Engineer: The target is a GNAT family N-acetyltransferase from Shewanella: MVNKNIRLARLQDTDSVQVLLEQLGYSLPYAALAQTLSQYQHDSLRRSDELLVYEQHNAQGDLQVVAVMALMFFDYFPALSRICRITAIVVDADMRGQGVGSQLIAFAKERGMQENCQLLELTTSMQRIATQQYYESIGFTKTSFRYSLVLSEPNG

The starting binder is an antibody Fv: VH: EVQLVQSGAEVKKPGSSVKVSCKASGGTFSVSSISWVRQAPGQGLEWMGGIIGFDGTTNYAQKFQGRVTITADESTSTAYMELSSLRSEDTAVYYCARPSLSNIERRIWGQGTLVTVSS VL: NFMLTQPHSVSESPGKTVTISCTRSSGSISSSAVYWYQQRPGSAPTTVIYRDTKRPSGVPDRFSGSIDSSSNSASLTISGLKTEDEADYYCQSADNPRRIKVFGGGTKLTVL

How does it sit, numbering each chain sequentially?

Analyst: All structures and outcomes here are computed predictions, with no experiment behind them. In CDR-H3, VH L101 rests against target S16, V19, Q64, V66 and D92, while VH R98 and R107 form salt bridges with target D94 and E22, respectively. CDR-L3 follows the target's L24 to S27 stretch, and VL R51 pairs with target D15.

Engineer: What happens with VH S to A at position 32, VH L to I at position 101 and VL R to I at position 99?

Analyst: The variant is predicted to destabilize the complex severely. It has no reliable pose, so its contacts are unknown. Isoleucine cannot make VL R99's hydrogen bond to the target L24 backbone, which may contribute.

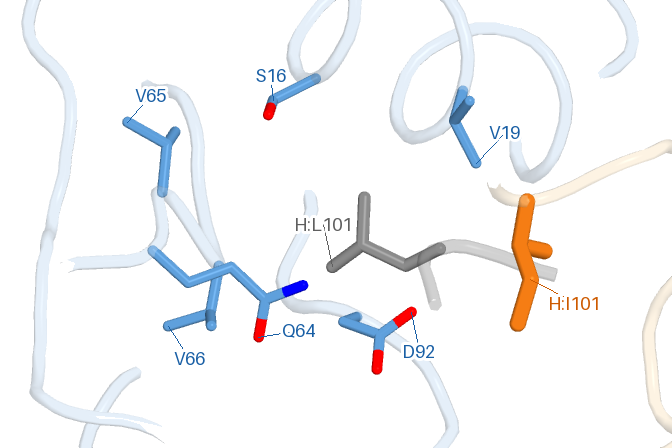
VH L to I at position 101, overlaid on the earlier pose near target V19 and D92, with the old side chain gray, the new orange and the target blue. The close-ups each come from a single predicted structure, whose polar contacts are dashed; only those that persist from model to model count as bonds in the text.

Engineer: And VH F to S at position 29, VH S to Y at position 32 and VL A to T at position 33?

Analyst: These are predicted to stabilize the complex, and the variant becomes the current lead. VH Y32 lies against target R96, where serine only grazed A93. VL T33 keeps the backbone hydrogen bond with target S27 and adds packing, while VH position 29 remains marginal. Either added contact could explain the gain.

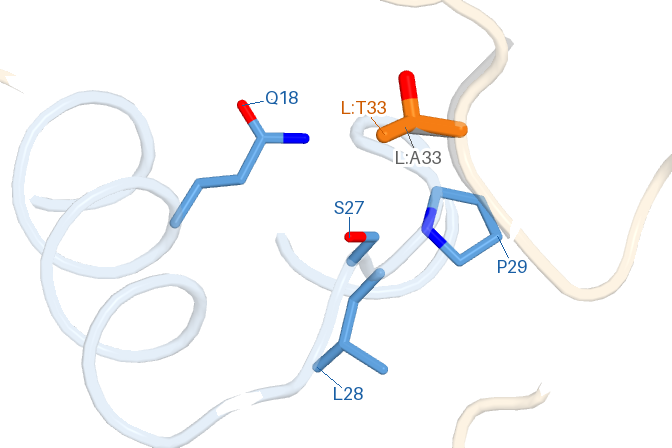
VL A to T at position 33, beside target S27 and L28.

Engineer: What about VH G to A at position 53, VH L to I at position 101 and VL R to V at position 98?

Analyst: Strong destabilization is predicted, with no dependable pose. In the current lead, VH G53 bonds backbone to backbone with target Q23, where a methyl group might crowd. Valine also cannot keep VL R98's salt bridge to target E153.

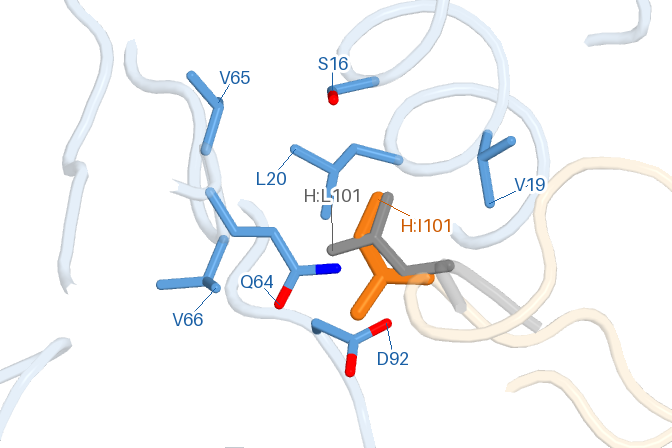
VH L to I at position 101, among target V19, L20 and D92.

Engineer: How about VH S to G at position 29, VH I to R at position 52 and VL R to T at position 51?

Analyst: The complex is predicted to be far less stable, and no clear pose emerges. Threonine is probably too short to replace VL R51's bonds to target D15 and Q18, and arginine brings charge where VH I52 met target L24 and G25.

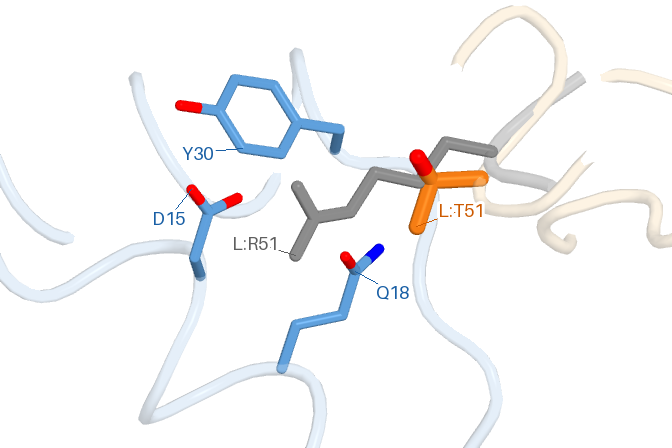
VL R to T at position 51, near target D15, Q18 and Y30.

Engineer: Take VH D to L at position 55, VH L to K at position 101 and VL Y to K at position 35.

Analyst: This is predicted to destabilize the complex greatly, leaving the pose uncertain. Lysine may be costly to bury where VH L101 meets the nonpolar target residues V19 and L20. The VL tyrosine that bonded to target E22 is gone too.

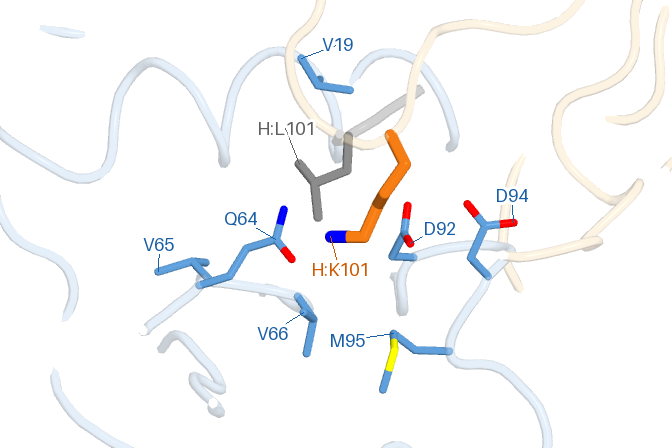
VH L to K at position 101, overlaid on the earlier pose near target V19, V66 and D92.

Engineer: And VH G to R at position 56, VL N to G at position 96 and VL R to E at position 99?

Analyst: A large loss of stability is predicted, without a trustworthy pose. VL N96 and R99 hydrogen-bond to the target backbone at S27 and L24, so replacing both plausibly releases that stretch.

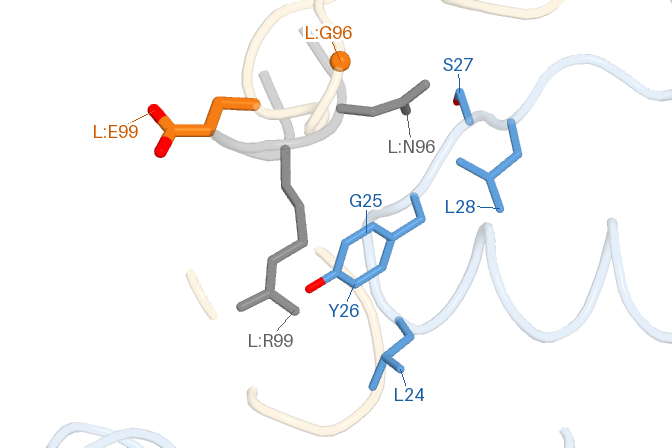
VL R to E at position 99 and N to G at position 96, along target L24 to L28.

Engineer: What does VH P to I at position 99 do alone?

Analyst: It is predicted to stabilize the complex and is carried forward. Proline hardly reached the target, whereas isoleucine packs against target V19 and E22. Nearby, VH S100 gains a hydrogen bond to target D94, and the VH L101 backbone gains one to target D92. Removing proline's rigid ring may let the loop settle.

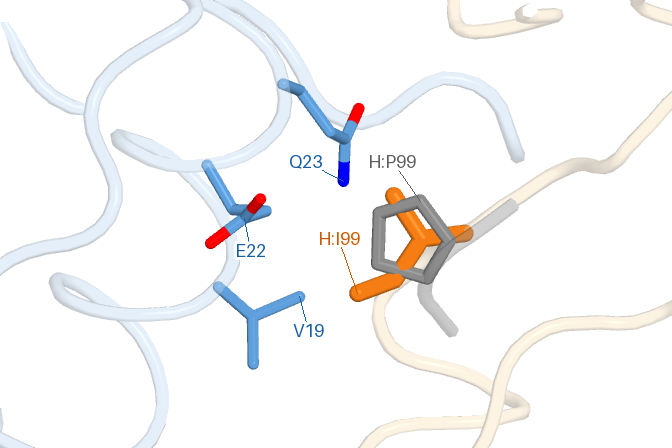
VH P to I at position 99, near target V19, E22 and Q23.

Engineer: What of VH T to R at position 28, VH T to N at position 57 and VL G to Y at position 27?

Analyst: Predicted stability is about unchanged, so the current lead stays. VH position 28 trades target D94 for Q98, VH N57 bonds to target T124 and S125, and VL Y27 covers target S152 to P154, which glycine scarcely reached. The contacts do not explain why nothing is gained.

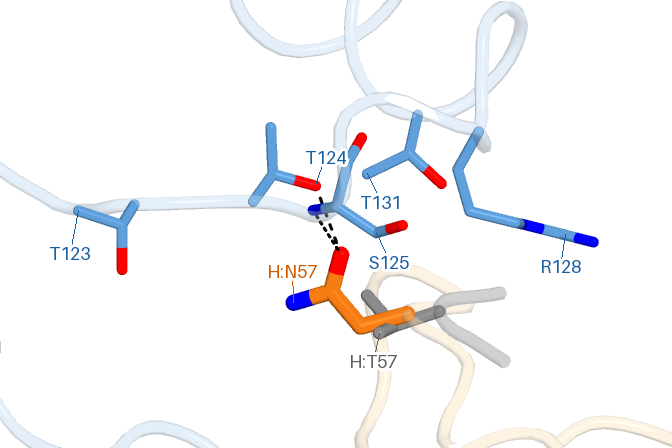
VH T to N at position 57, beside target T124 and S125.

Engineer: Consider VH F to D at position 54, VH S to T at position 100 and VL R to G at position 99.

Analyst: Together they are predicted to destabilize the complex. VH position 54 leaves target I89 and R96 for L24 and A88, and VL G99 loses arginine's hold on target L24 to Y26. VH T100 preserves the bond to target D94, so the other two are likelier causes.

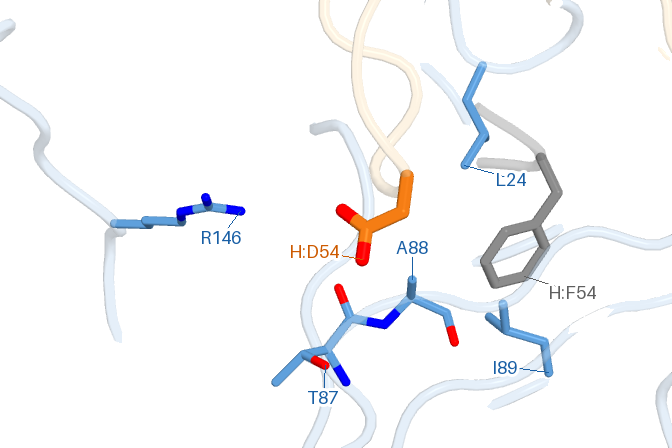
VH F to D at position 54, near target L24, A88 and I89, with the old binder overlaid on the new pose.

Engineer: Within VL, what about S to F at position 31, T to H at position 33 and R to Q at position 98?

Analyst: The prediction is a much less stable complex. VL F31 reaches target N155, and VL H33 adds bonds to target Q18 and Y30. However, VL R51 stops packing against target D15 and Y30, and VL position 98 lets go of target V150. Histidine may be intruding on VL R51's space.

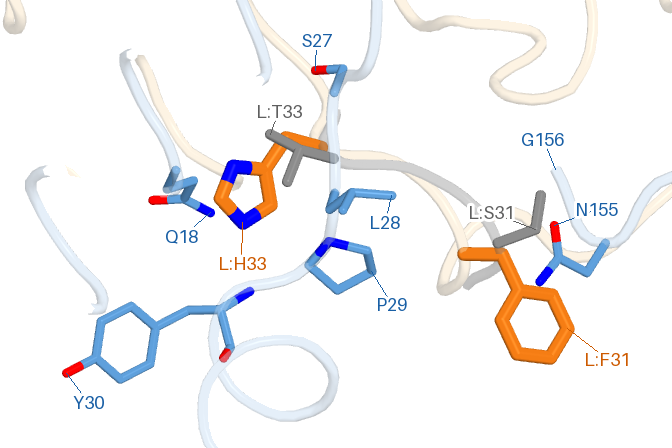
VL T to H at position 33 and S to F at position 31, with target Q18, S27, Y30 and N155.

Engineer: And just VL P to I at position 97?

Analyst: That is predicted to leave stability much the same, and it is not adopted here. Proline rested on target V150 and isoleucine only brushes it, suggesting that this contact matters little.

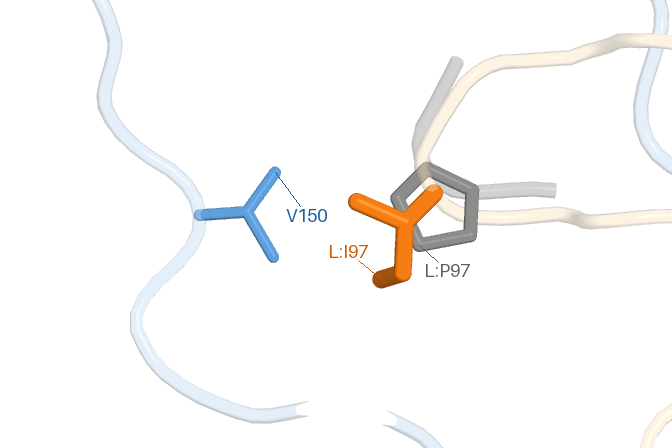
VL P to I at position 97, beside target V150.

Engineer: How do VH Y to N at position 32, VL S to F at position 32 and VL Y to F at position 35 fare?

Analyst: They are predicted to destabilize the complex sharply. Lacking a hydroxyl, VL F35 touches target E22 without the hydrogen bond. VL F32 loses serine's packing against target S27. VH N32 keeps target R96 and bonds to R128, but VH F54 loses that R96 contact. Any of these losses could contribute.

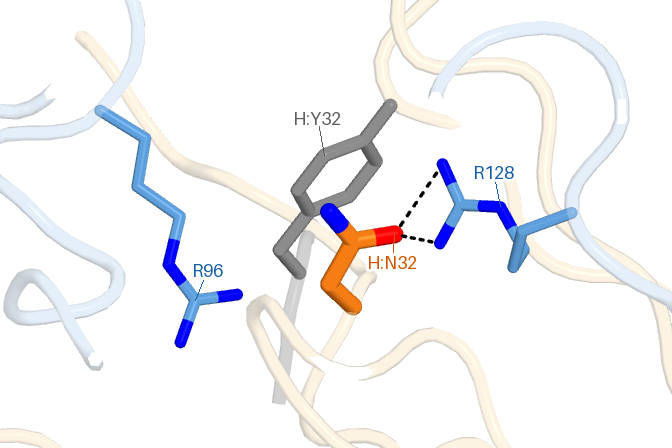
VH Y to N at position 32, near target R96 and R128.

Engineer: Within VH, what about R to Y at position 98, S to E at position 100 and I to R at position 104?

Analyst: Major destabilization is predicted, and the pose shifts. Target D94 loses its salt bridge from VH R98 and hydrogen bond from VH S100, and the new glutamate may be repelled by it. VH R104 also fails to replace isoleucine's packing against target D15 and V19.

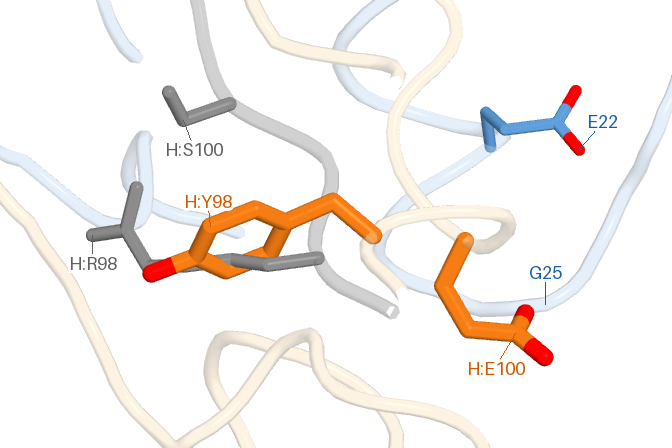
VH S to E at position 100 and R to Y at position 98, with target E22 and G25 and the old binder overlaid on the new pose.

Engineer: And VH T to N at position 28, VH I to Y at position 52 and VL P to I at position 97?

Analyst: This variant is predicted to stabilize the complex and becomes the current lead. VH N28 adds hydrogen bonds to the target backbone at D94 and R96. The broader VH Y52 retains target L24 and G25 while reaching Q23. VL I97 was neutral alone, so the VH pair probably supplies the gain.

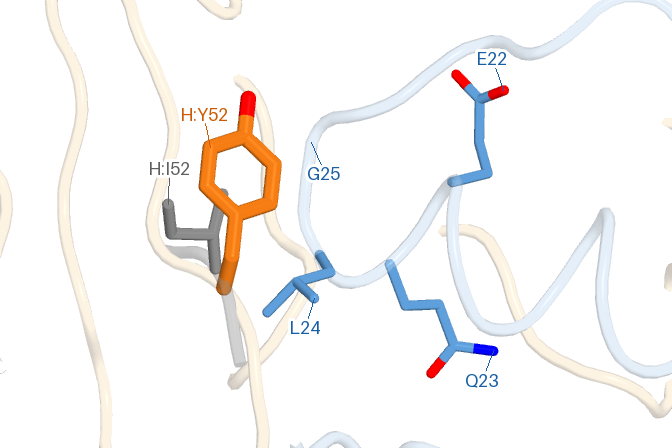
VH I to Y at position 52, against target Q23, L24 and G25.

Engineer: What follows from VH S to T at position 102, VL R to L at position 98 and VL R to F at position 99?

Analyst: The complex is predicted to lose stability. VH T102 still bonds to target D94, but VL L98 gives up the salt bridge to target E153. VL F99 touches target Y26 without arginine's hydrogen bonds to L24 and Y26. Nonpolar bulk seems a poor replacement for these polar links.

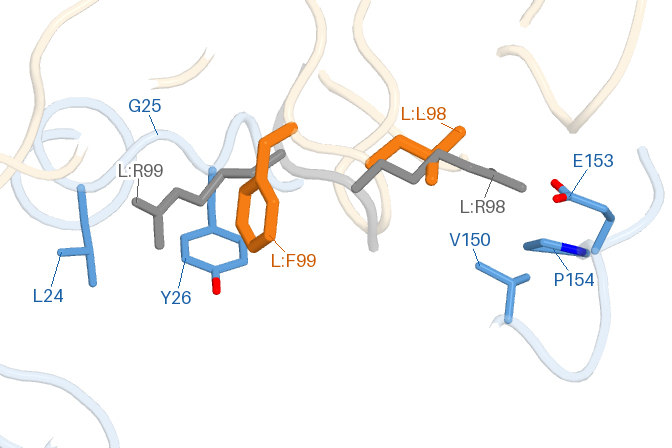
VL R to F at position 99 and R to L at position 98, with target Y26, V150 and E153.

Engineer: What about VL T to L at position 33 by itself?

Analyst: It is predicted to destabilize the complex. Leucine keeps the backbone bond with target S27 and adds packing against Q18 and L28, yet VL R51 loses its packing against target D15 and Y30. The histidine variant showed the same loss, which suggests that larger side chains here disturb that arginine.

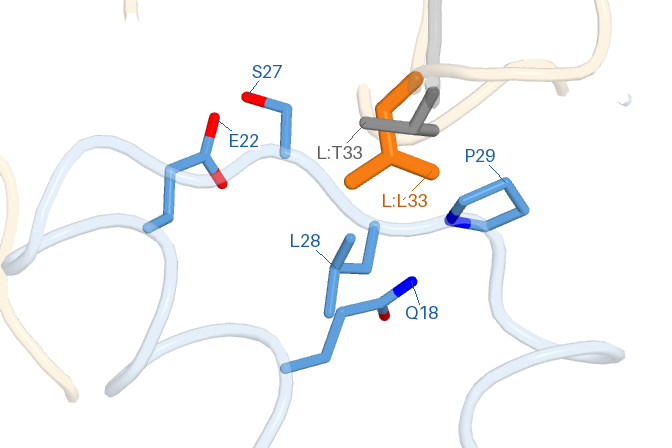
VL T to L at position 33, near target Q18, S27 and L28.

Engineer: And VH S to V at position 30, VL R to H at position 99 and VL K to L at position 101?

Analyst: These are predicted to destabilize the complex heavily. VH V30 keeps target R96 but loses A93, VL H99 retains only packing against target Y26, and VL L101 lacks lysine's bonds to target G25 and S27. That loop thus loses two long hydrogen-bond donors, a likely cause.

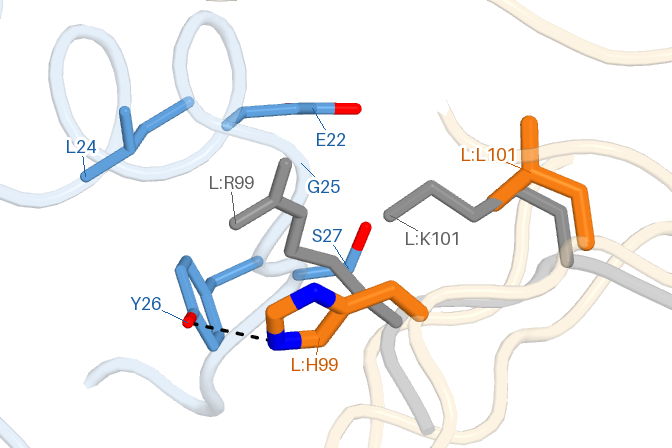
VL R to H at position 99 and K to L at position 101, along target L24 to S27.

Engineer: Which design comes out best overall?

Analyst: The current lead, whose complex is predicted to be far more stable than the starting one, with moderate confidence in the modelled interface. It carries VH N28, S29, Y32, Y52 and I99, plus VL T33 and I97: VH: EVQLVQSGAEVKKPGSSVKVSCKASGGNSSVYSISWVRQAPGQGLEWMGGIYGFDGTTNYAQKFQGRVTITADESTSTAYMELSSLRSEDTAVYYCARISLSNIERRIWGQGTLVTVSS VL: NFMLTQPHSVSESPGKTVTISCTRSSGSISSSTVYWYQQRPGSAPTTVIYRDTKRPSGVPDRFSGSIDSSSNSASLTISGLKTEDEADYYCQSADNIRRIKVFGGGTKLTVL

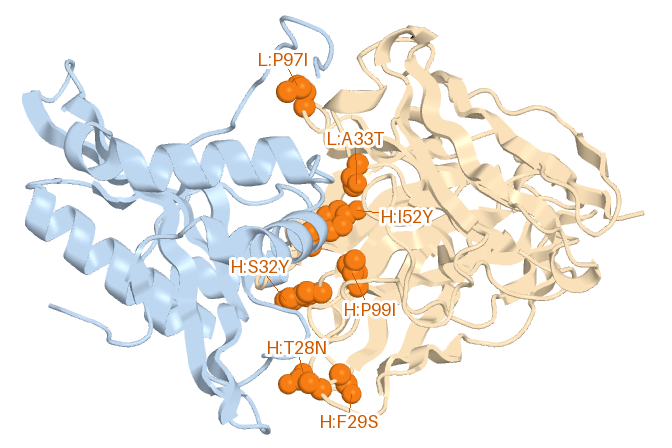
The whole final complex, with the target pale blue, the binder pale orange and side chains that differ from the start as orange spheres.

Engineer: So what does this target want from a binder?

Analyst: The predictions favor nonpolar side chains at VH positions 99, 101 and 104 around target V19, with VH I99 the only gain shown in isolation. Target D94 suits VH R98 and small hydroxyl groups at VH positions 100 and 102, while VH N28 bonds to its backbone. Aromatics fit at VH position 52, over target Q23 to G25, and VH position 54, against target I89, V91 and I105.

In VL, they favor the donors N96, R99 and K101 along target L24 to S27, Y35 for target E22, and R51 and R98 for target D15 and E153. They argue against stripping those polar groups, putting charge into the nonpolar VH contacts, or going larger than threonine at VL position 33, although only the last rests on a substitution made alone.